# Mutating a nanobody against Coil containing protein

The target is Coil containing protein, possibly a single domain of it.

Target sequence: MTPEQKHLEDKLMGVDRNWRGTATNCLYSLESMMRLLDNGVSEYVLKCQVHNMMAWGLGHNAQQAVALAYSMLHNDGTSIPMVRECLVRAISQQKQYIHTLTKED

Starting nanobody, numbered sequentially along the chain: QVQLQESGGGLVQAGGSLRLSCAVSGSISSLLAVDWYRQAPGKQRELVASLLQSGDTLYADSVKGRFTITRDNAKNTVYLQMNSLKPEDTAVYYCHAIKLDRGGGPRVLQYWGQGTQVTVSS

The predicted pose of the binder on its target:
């Protein structure tokens, strides 16, 4: 089940989960992790930080990019440039996701 | 439980081509990503190519323009087309997949194939 499907289910069931606020917090967390990466923190610190990024507040496409970053950091021989590319993609996808929640009819 | 089975490895001369296959048990469309890693003797394992559920791809710089990752959902198979092969591409190639656990929140699950040897002679 995608985050978009769960959002629709919540809406139909009358559940207010603050989807836009939660998605915005996820974007801030991704941007914070990007700053950590750009400041040269250790691979161990990045591994610890990415561990908790998988949340319902991430849109489906952002989840894919974050899951790939998670996988690389948890496997030997991590390429930091490729992890960074995953985070850039995740941030872009999360901004698009938040935009769809703001434009919701 | 996802199971991955690689095939298509072998010996090829430099400049040649190979196509690796990864057969996926279960529905390939449920996987967030299917990836190829490789490990050369005495080196750490590295991500070579990734195909996300969305259709987006990611490639290591060392293989960009030479390797292409694709999928055939009807056959539950992911392919790695390797062109212009170099001796430096010699490695065991592993299929890898990522899935989210659908329980109490998103949790990353990972699956590995057994590997297939690719040897590029000069």
């Amino acid at each position: 089940m995608t985050p978009e499907q769960k959002h629709l289910e919540d809406k139909l069931m009358g559940v207010d989960r603050n989807w836009r606020g939660t998605a915005t917090n996820c974007l801030y967390s991704l941007e914070s992790m990007m700053r950590l990466l750009d400041n040269g923190v250790s691979e161990y610190v990045l591994k610890c930080q990415v561990h908790n990024m998988m949340a319902w507040g991430l849109g489906h496409n952002a989840q894919q990019a974050v899951a790939l970053a998670y996988s690389m950091l948890h496997n030997d021989g991590t390429s930091i440039p490729m992890v960074r590319e995953c985070l850039v993609r995740a941030i872009s996808q999360q901004k698009q996701y938040i935009h769809t929640l703001t434009k919701e009819d | 439980q996802v199971q991955l089975q690689e095939s298509g490895g072998g010996l090829v001369q430099a400049g040649g081509s190979l196509r690796l296959s990864c057969a996926v048990s279960g529905s390939i469309s449920s996987l967030l990503a299917v990836d190829w890693y490789r490990q050369a003797p005495g080196k750490q394992r590295e991500l070579v190519a990734s195909l996300l559920q969305s259709g987006d791809t990611l490639y290591a710089d060392s293989v960009k323009g030479r390797f292409t990752i694709t999928r055939d959902n009807a056959k539950n198979t992911v392919y790695l087309q390797m062109n212009s092969l170099k001796p430096e591409d010699t490695a065991v190639y592993y299929c890898h997949a990522i899935k989210l656990d659908r329980g109490g929140g998103p949790r990353v699950l990972q699956y590995w194939g057994q590997g297939t040897q690719v040897t590029v002679s000069s």

All structures and outcomes here come from computation, so every gain or loss of affinity is a prediction, not a measurement.

## Step 1: Y59F+P106I

Y59F+P106I gives a predicted gain and becomes the baseline. In CDR3, I106 keeps proline's packing on target M54 and A55 and adds W56, plausibly covering more hydrophobic surface. CDR2 position 59 only grazes target M82 either way, though neither mutation is tested alone.

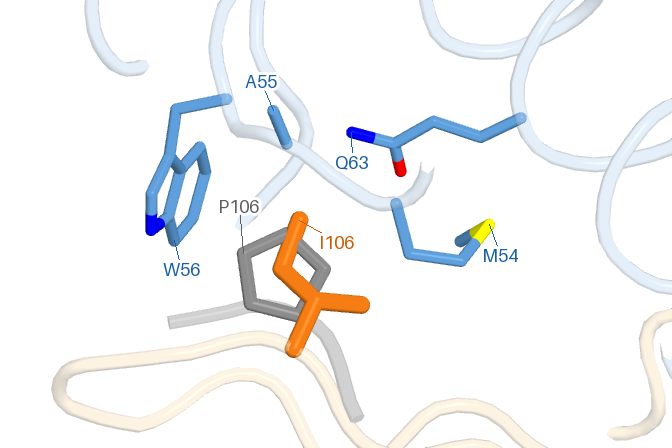
P106I beside target M54, A55, W56 and Q63, with the old side chain gray, the new one orange and target residues blue. Throughout, dashed lines are the polar contacts of just the one model drawn; the description keeps to bonds found in a majority of the models.

## Step 2: D35Y+L100F

Predicted affinity falls sharply with D35Y+L100F. Beforehand, D35 in CDR1 brushes target L68, and L100 in CDR3 lies against target M54 and Q63. The added rings may not fit, but the mutant cannot be placed reliably enough to tell.

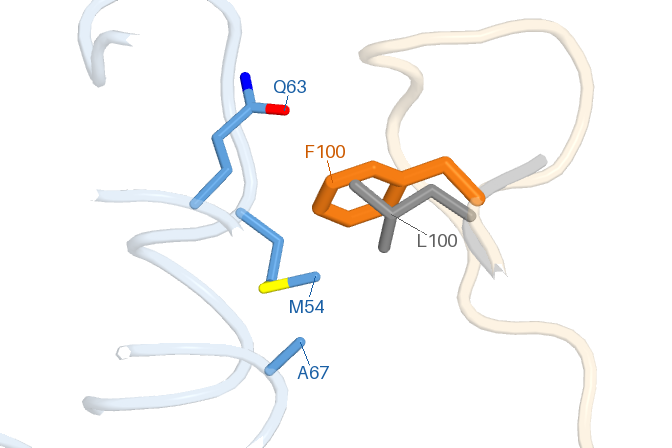
L100F near target M54, Q63 and A67.

## Step 3: S50Y+I106F

S50Y+I106F brings a large predicted loss. CDR2's S50 rests on target L68, and tyrosine extends to M72 and C86, possibly crowding the helices. F106 meets the same target residues as isoleucine, so no lost contact explains the result.

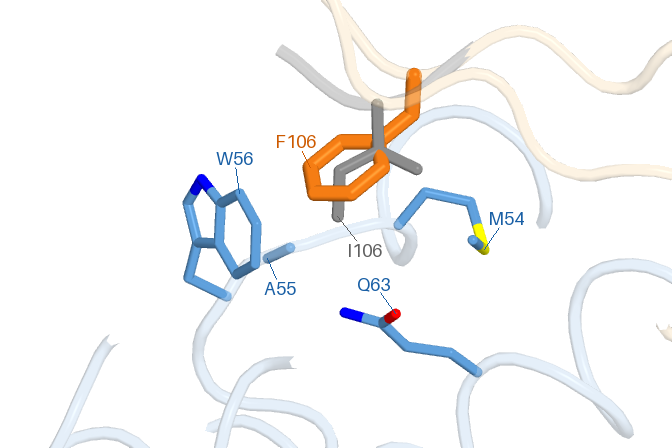
I106F with target M54, A55, W56 and Q63.

## Step 4: Q53V+V108M

With Q53V+V108M, predicted affinity drops steeply. Valine cannot make the side-chain hydrogen bond from CDR2's Q53 to target H60, and methionine lengthens a CDR3 residue seated on target M54 and Y70. The modelled complex is too uncertain to implicate either.

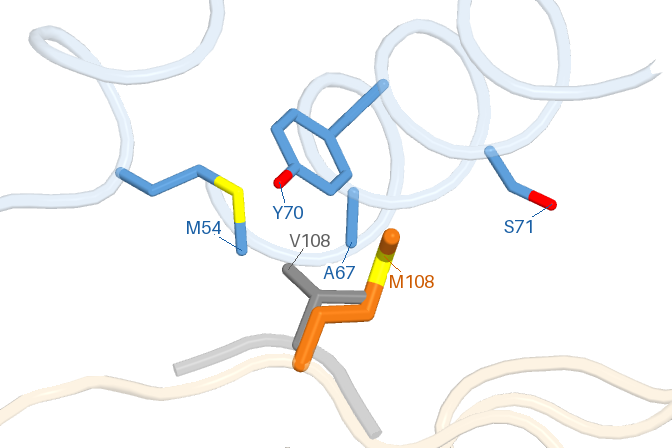
V108M near target M54, A67, Y70 and S71.

## Step 5: S54D

S54D produces a predicted loss. This CDR2 serine makes backbone and side-chain hydrogen bonds to target Q64, whereas aspartate finds no stable partner. The loop appears to shift: binder D56 forms a salt bridge with target R89, while binder T57 loses its backbone bond to that arginine.

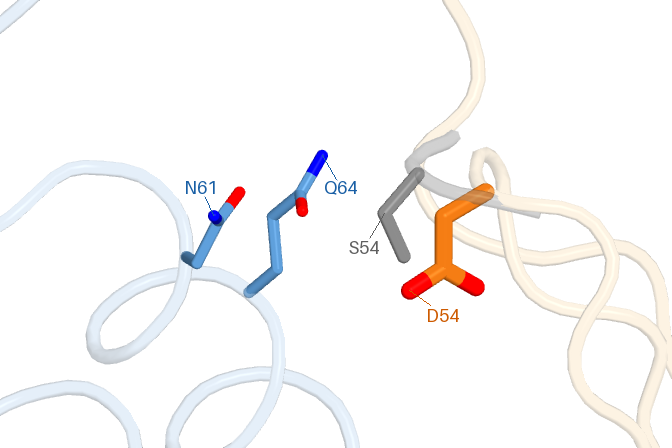
S54D beside target N61 and Q64.

## Step 6: L52F+Q53P

A large predicted loss follows L52F+Q53P in CDR2. Leucine only skims target Q64 and L68, while phenylalanine packs on both, plus A65 and R89. Proline rests on target Q64 but gives up the hydrogen bond to H60. Binder S54 also loses its backbone bond to Q64, suggesting a distorted loop.

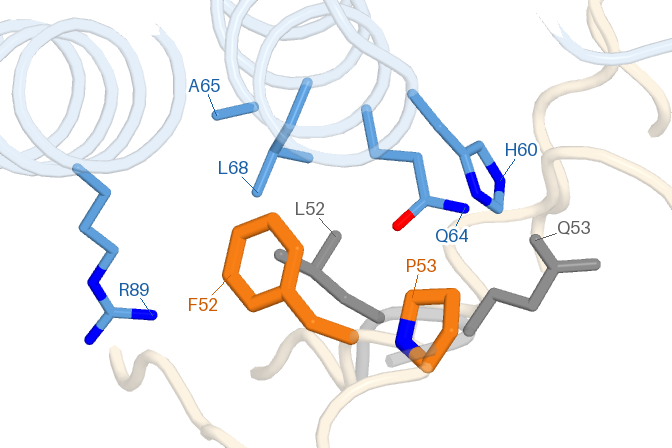
L52F+Q53P among target H60, Q64, A65, L68 and R89.

## Step 7: L32E

Predicted affinity rises with L32E, the new baseline. In CDR1, glutamate preserves leucine's packing on target Q64 and adds hydrogen bonds to H60 and Q64. A carboxylate seems to suit this polar stretch of helix, even though binder Q53 and R102 lose their own bonds to H60.

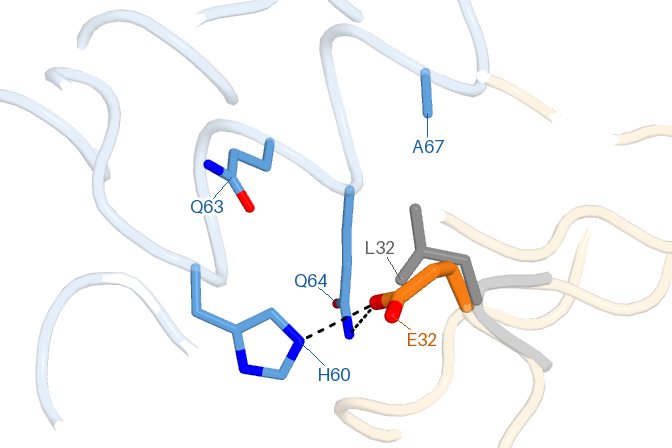
L32E facing target H60, Q63, Q64 and A67.

## Step 8: I106G

I106G leads to a predicted loss. Isoleucine's packing on target M54, A55 and W56 shrinks to a faint touch on M54. Binder G103 also loses its backbone bond to target W56, and binder V108 leaves M54, so I106 probably steadies CDR3 as well.

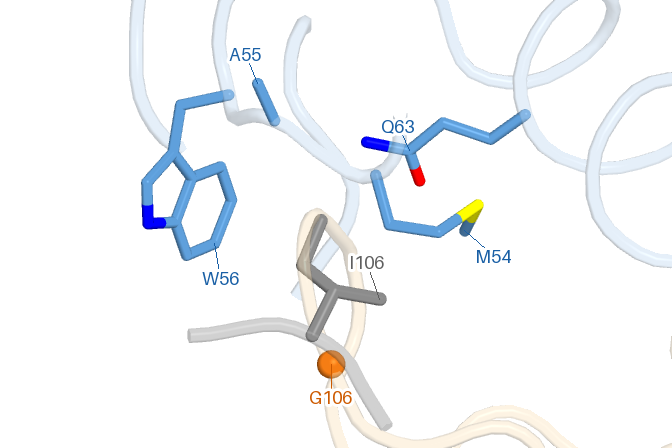
I106G next to target M54, A55, W56 and Q63.

## Step 9: L58G

L58G causes a large predicted loss. This CDR2 leucine lies across target M82, E85 and R89, while glycine scarcely reaches M82. The backbone bond from binder T57 to R89 disappears too. Removing the side chain likely leaves a gap against the helix.

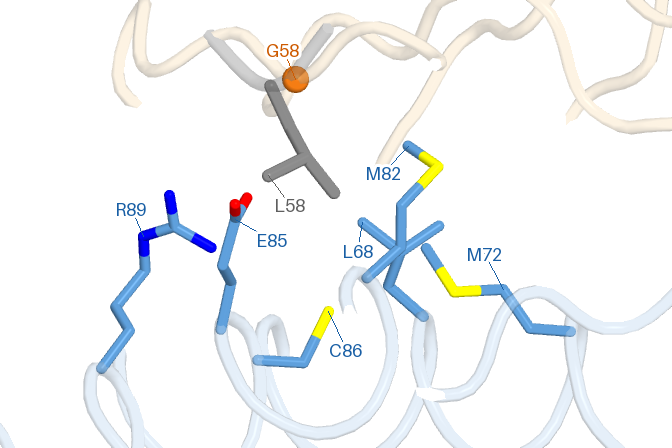
L58G opposite target L68, M72, M82, E85, C86 and R89.

## Step 10: S50G+L58W

Predicted affinity falls heavily with S50G+L58W. Glycine removes the side chain resting on target L68, and tryptophan puts a broad ring where leucine meets target M82, E85 and R89. No dependable binding position emerges, leaving the cause open.

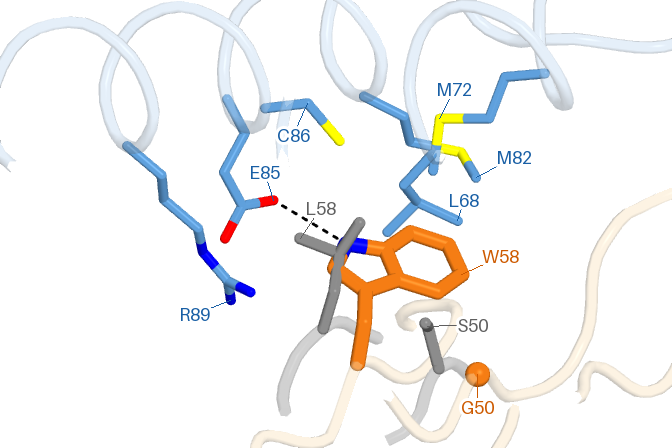
L58W and S50G near target L68, M72, M82, E85, C86 and R89.

## Step 11: L100Y+G103R

The CDR3 pair L100Y+G103R gives a large predicted loss. Leucine packs on target Q63 here, and tyrosine adds M54, A67 and a hydrogen bond to Q63's backbone. Arginine, however, loses glycine's backbone bond to target W56 and settles on nothing else. The loop may need glycine's flexibility, although either mutation could be responsible.

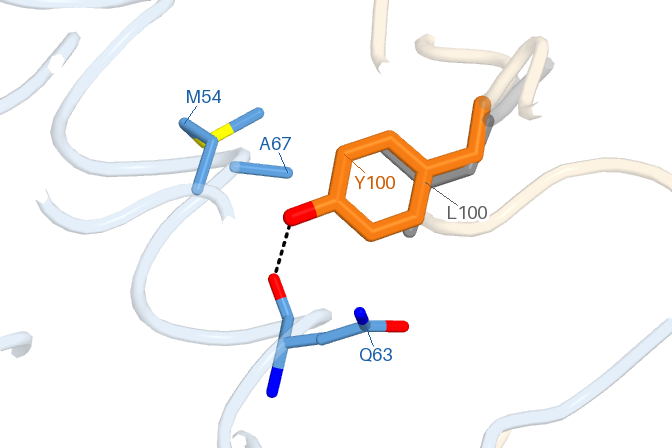
L100Y with target M54, Q63 and A67.

## Step 12: Q110K

Q110K leaves predicted affinity essentially unchanged, and the baseline stands. This CDR3 glutamine packs on target S71 and hydrogen-bonds to S71 and N75. Lysine trades the S71 bond for one to the backbone of target H74, apparently an even exchange.

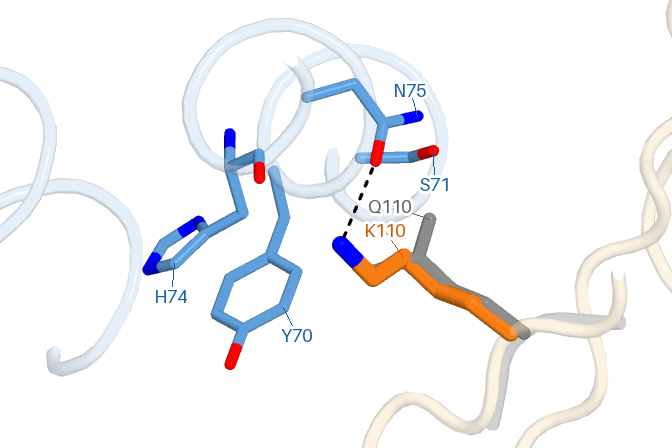
Q110K beside target Y70, S71, H74 and N75.

## Step 13: S50F+G103V

S50F+G103V results in a large predicted loss. Like tyrosine, F50 reaches beyond target L68 to M72 and C86. Like arginine, V103 forfeits the backbone bond to target W56. Crowding at 50 and a disturbed CDR3 are both plausible.

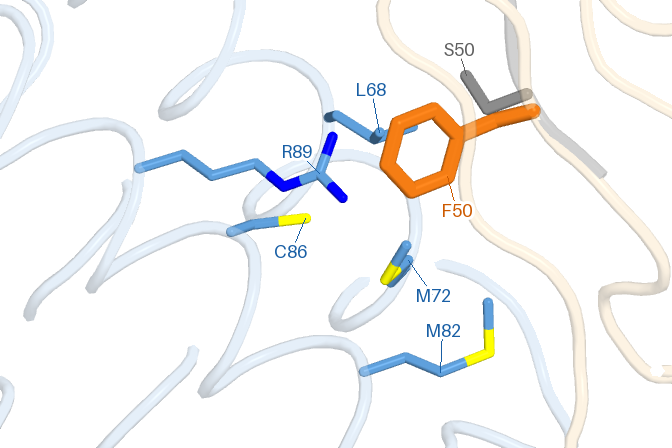
S50F among target L68, M72, M82, C86 and R89.

## Step 14: L58V+V108F

Under L58V+V108F, predicted affinity declines sharply. The shorter V58 keeps target R89 but exchanges M82 and E85 for L68. F108 keeps target A67 and Y70 but swaps M54 for V66. Binder E32 loses both hydrogen bonds, suggesting that the size changes shift the whole nanobody.

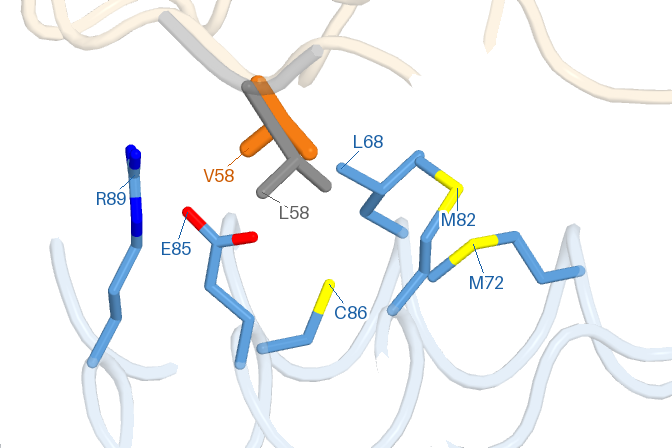
L58V opposite target L68, M72, M82, E85, C86 and R89.

## Step 15: Q53E

Q53E is about neutral for predicted affinity and is not kept. Glutamine now hydrogen-bonds to target Q64, and the similarly shaped glutamate does likewise, with no evident benefit from its charge.

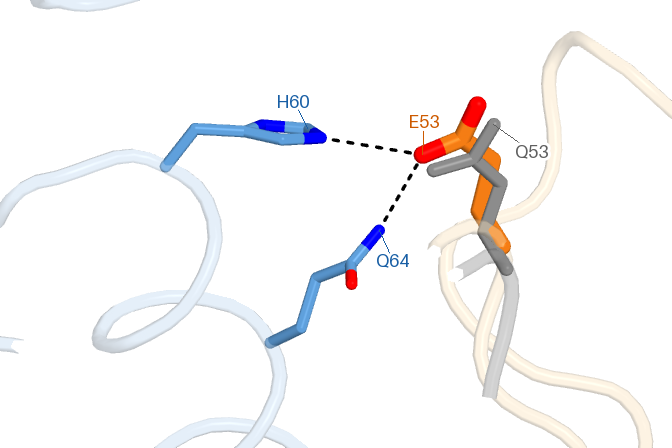
Q53E near target H60 and Q64.

## Step 16: S54D+D56W

S54D+D56W yields a predicted gain and is carried forward. In the preceding baseline, both CDR2 residues make only marginal contact. Now D54 packs on target N61, makes a backbone bond to Q64 and forms a salt bridge with R89. Binder W56 lies against R89, which binder T57 and L58 release, and binder L52 settles onto target Q64, A65 and L68.

S54D alone gave a predicted loss on an earlier baseline, so context matters. Replacing D56 may remove a competing negative charge while giving the arginine a ring to rest on.

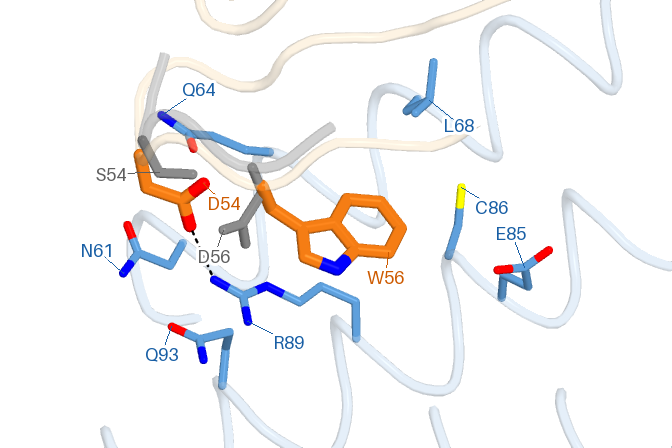
S54D+D56W with target N61, Q64, L68, E85, C86, R89 and Q93.

## Step 17: D54S+R102Y

D54S+R102Y brings a predicted loss. Serine retains the backbone bond to target Q64 but loses N61 and the R89 salt bridge. In CDR3, tyrosine keeps arginine's contacts with target W56 and Q63 and adds M1, T2 and P3, while binder G103 loses its bond to target W56. The lost polar contacts may outweigh the extra packing.

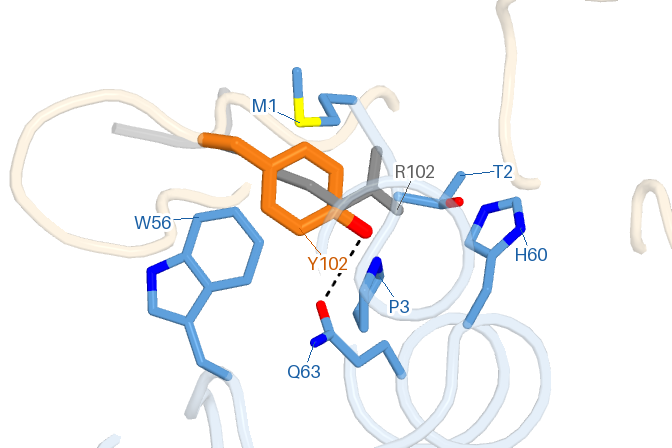
R102Y near target M1, T2, P3, W56, H60 and Q63.

## The final design

The best design is the baseline from step 16, carrying L32E+S54D+D56W+Y59F+P106I. It shows a large predicted gain over the start, and its interface is modelled with confidence.

Final sequence: QVQLQESGGGLVQAGGSLRLSCAVSGSISSLEAVDWYRQAPGKQRELVASLLQDGWTLFADSVKGRFTITRDNAKNTVYLQMNSLKPEDTAVYYCHAIKLDRGGGIRVLQYWGQGTQVTVSS

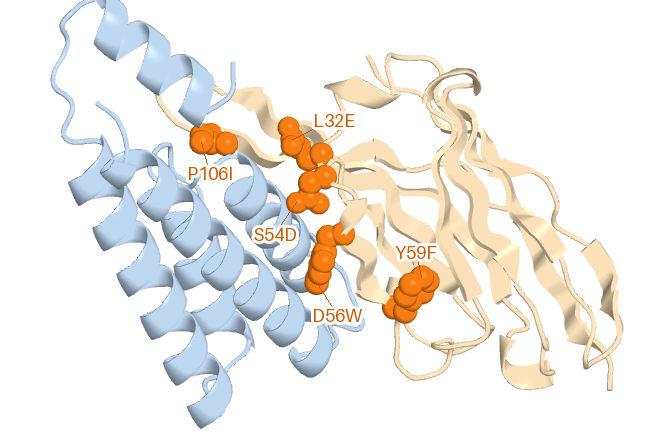
The final complex, with the target pale blue, the binder pale orange and side chains that differ from the start as orange spheres.

## What this target wants

The predictions favor aliphatic side chains on the target's nonpolar patches. Single mutations support binder L58 against target M82 and E85, and binder I106 against target M54, A55 and W56. Binder L47, L52, I98, L100 and V108 supply further packing, though their individual contributions are not isolated.

At polar sites, the predictions favor binder E32 facing target H60 and Q64, and binder D54 together with W56 around target R89. Binder position 53 accepts glutamine or glutamate beside target Q64, and position 110 accepts glutamine or lysine near target S71 and N75.

They disfavor glycine at binder 58 or 106, and D54 alongside D56. Aromatic rings at binder 50, 100 or 108 and replacements of G103 also look risky, although those large predicted losses all come from paired mutations. Touching more target residues is not enough: several bulkier side chains do so in designs whose predicted affinity falls.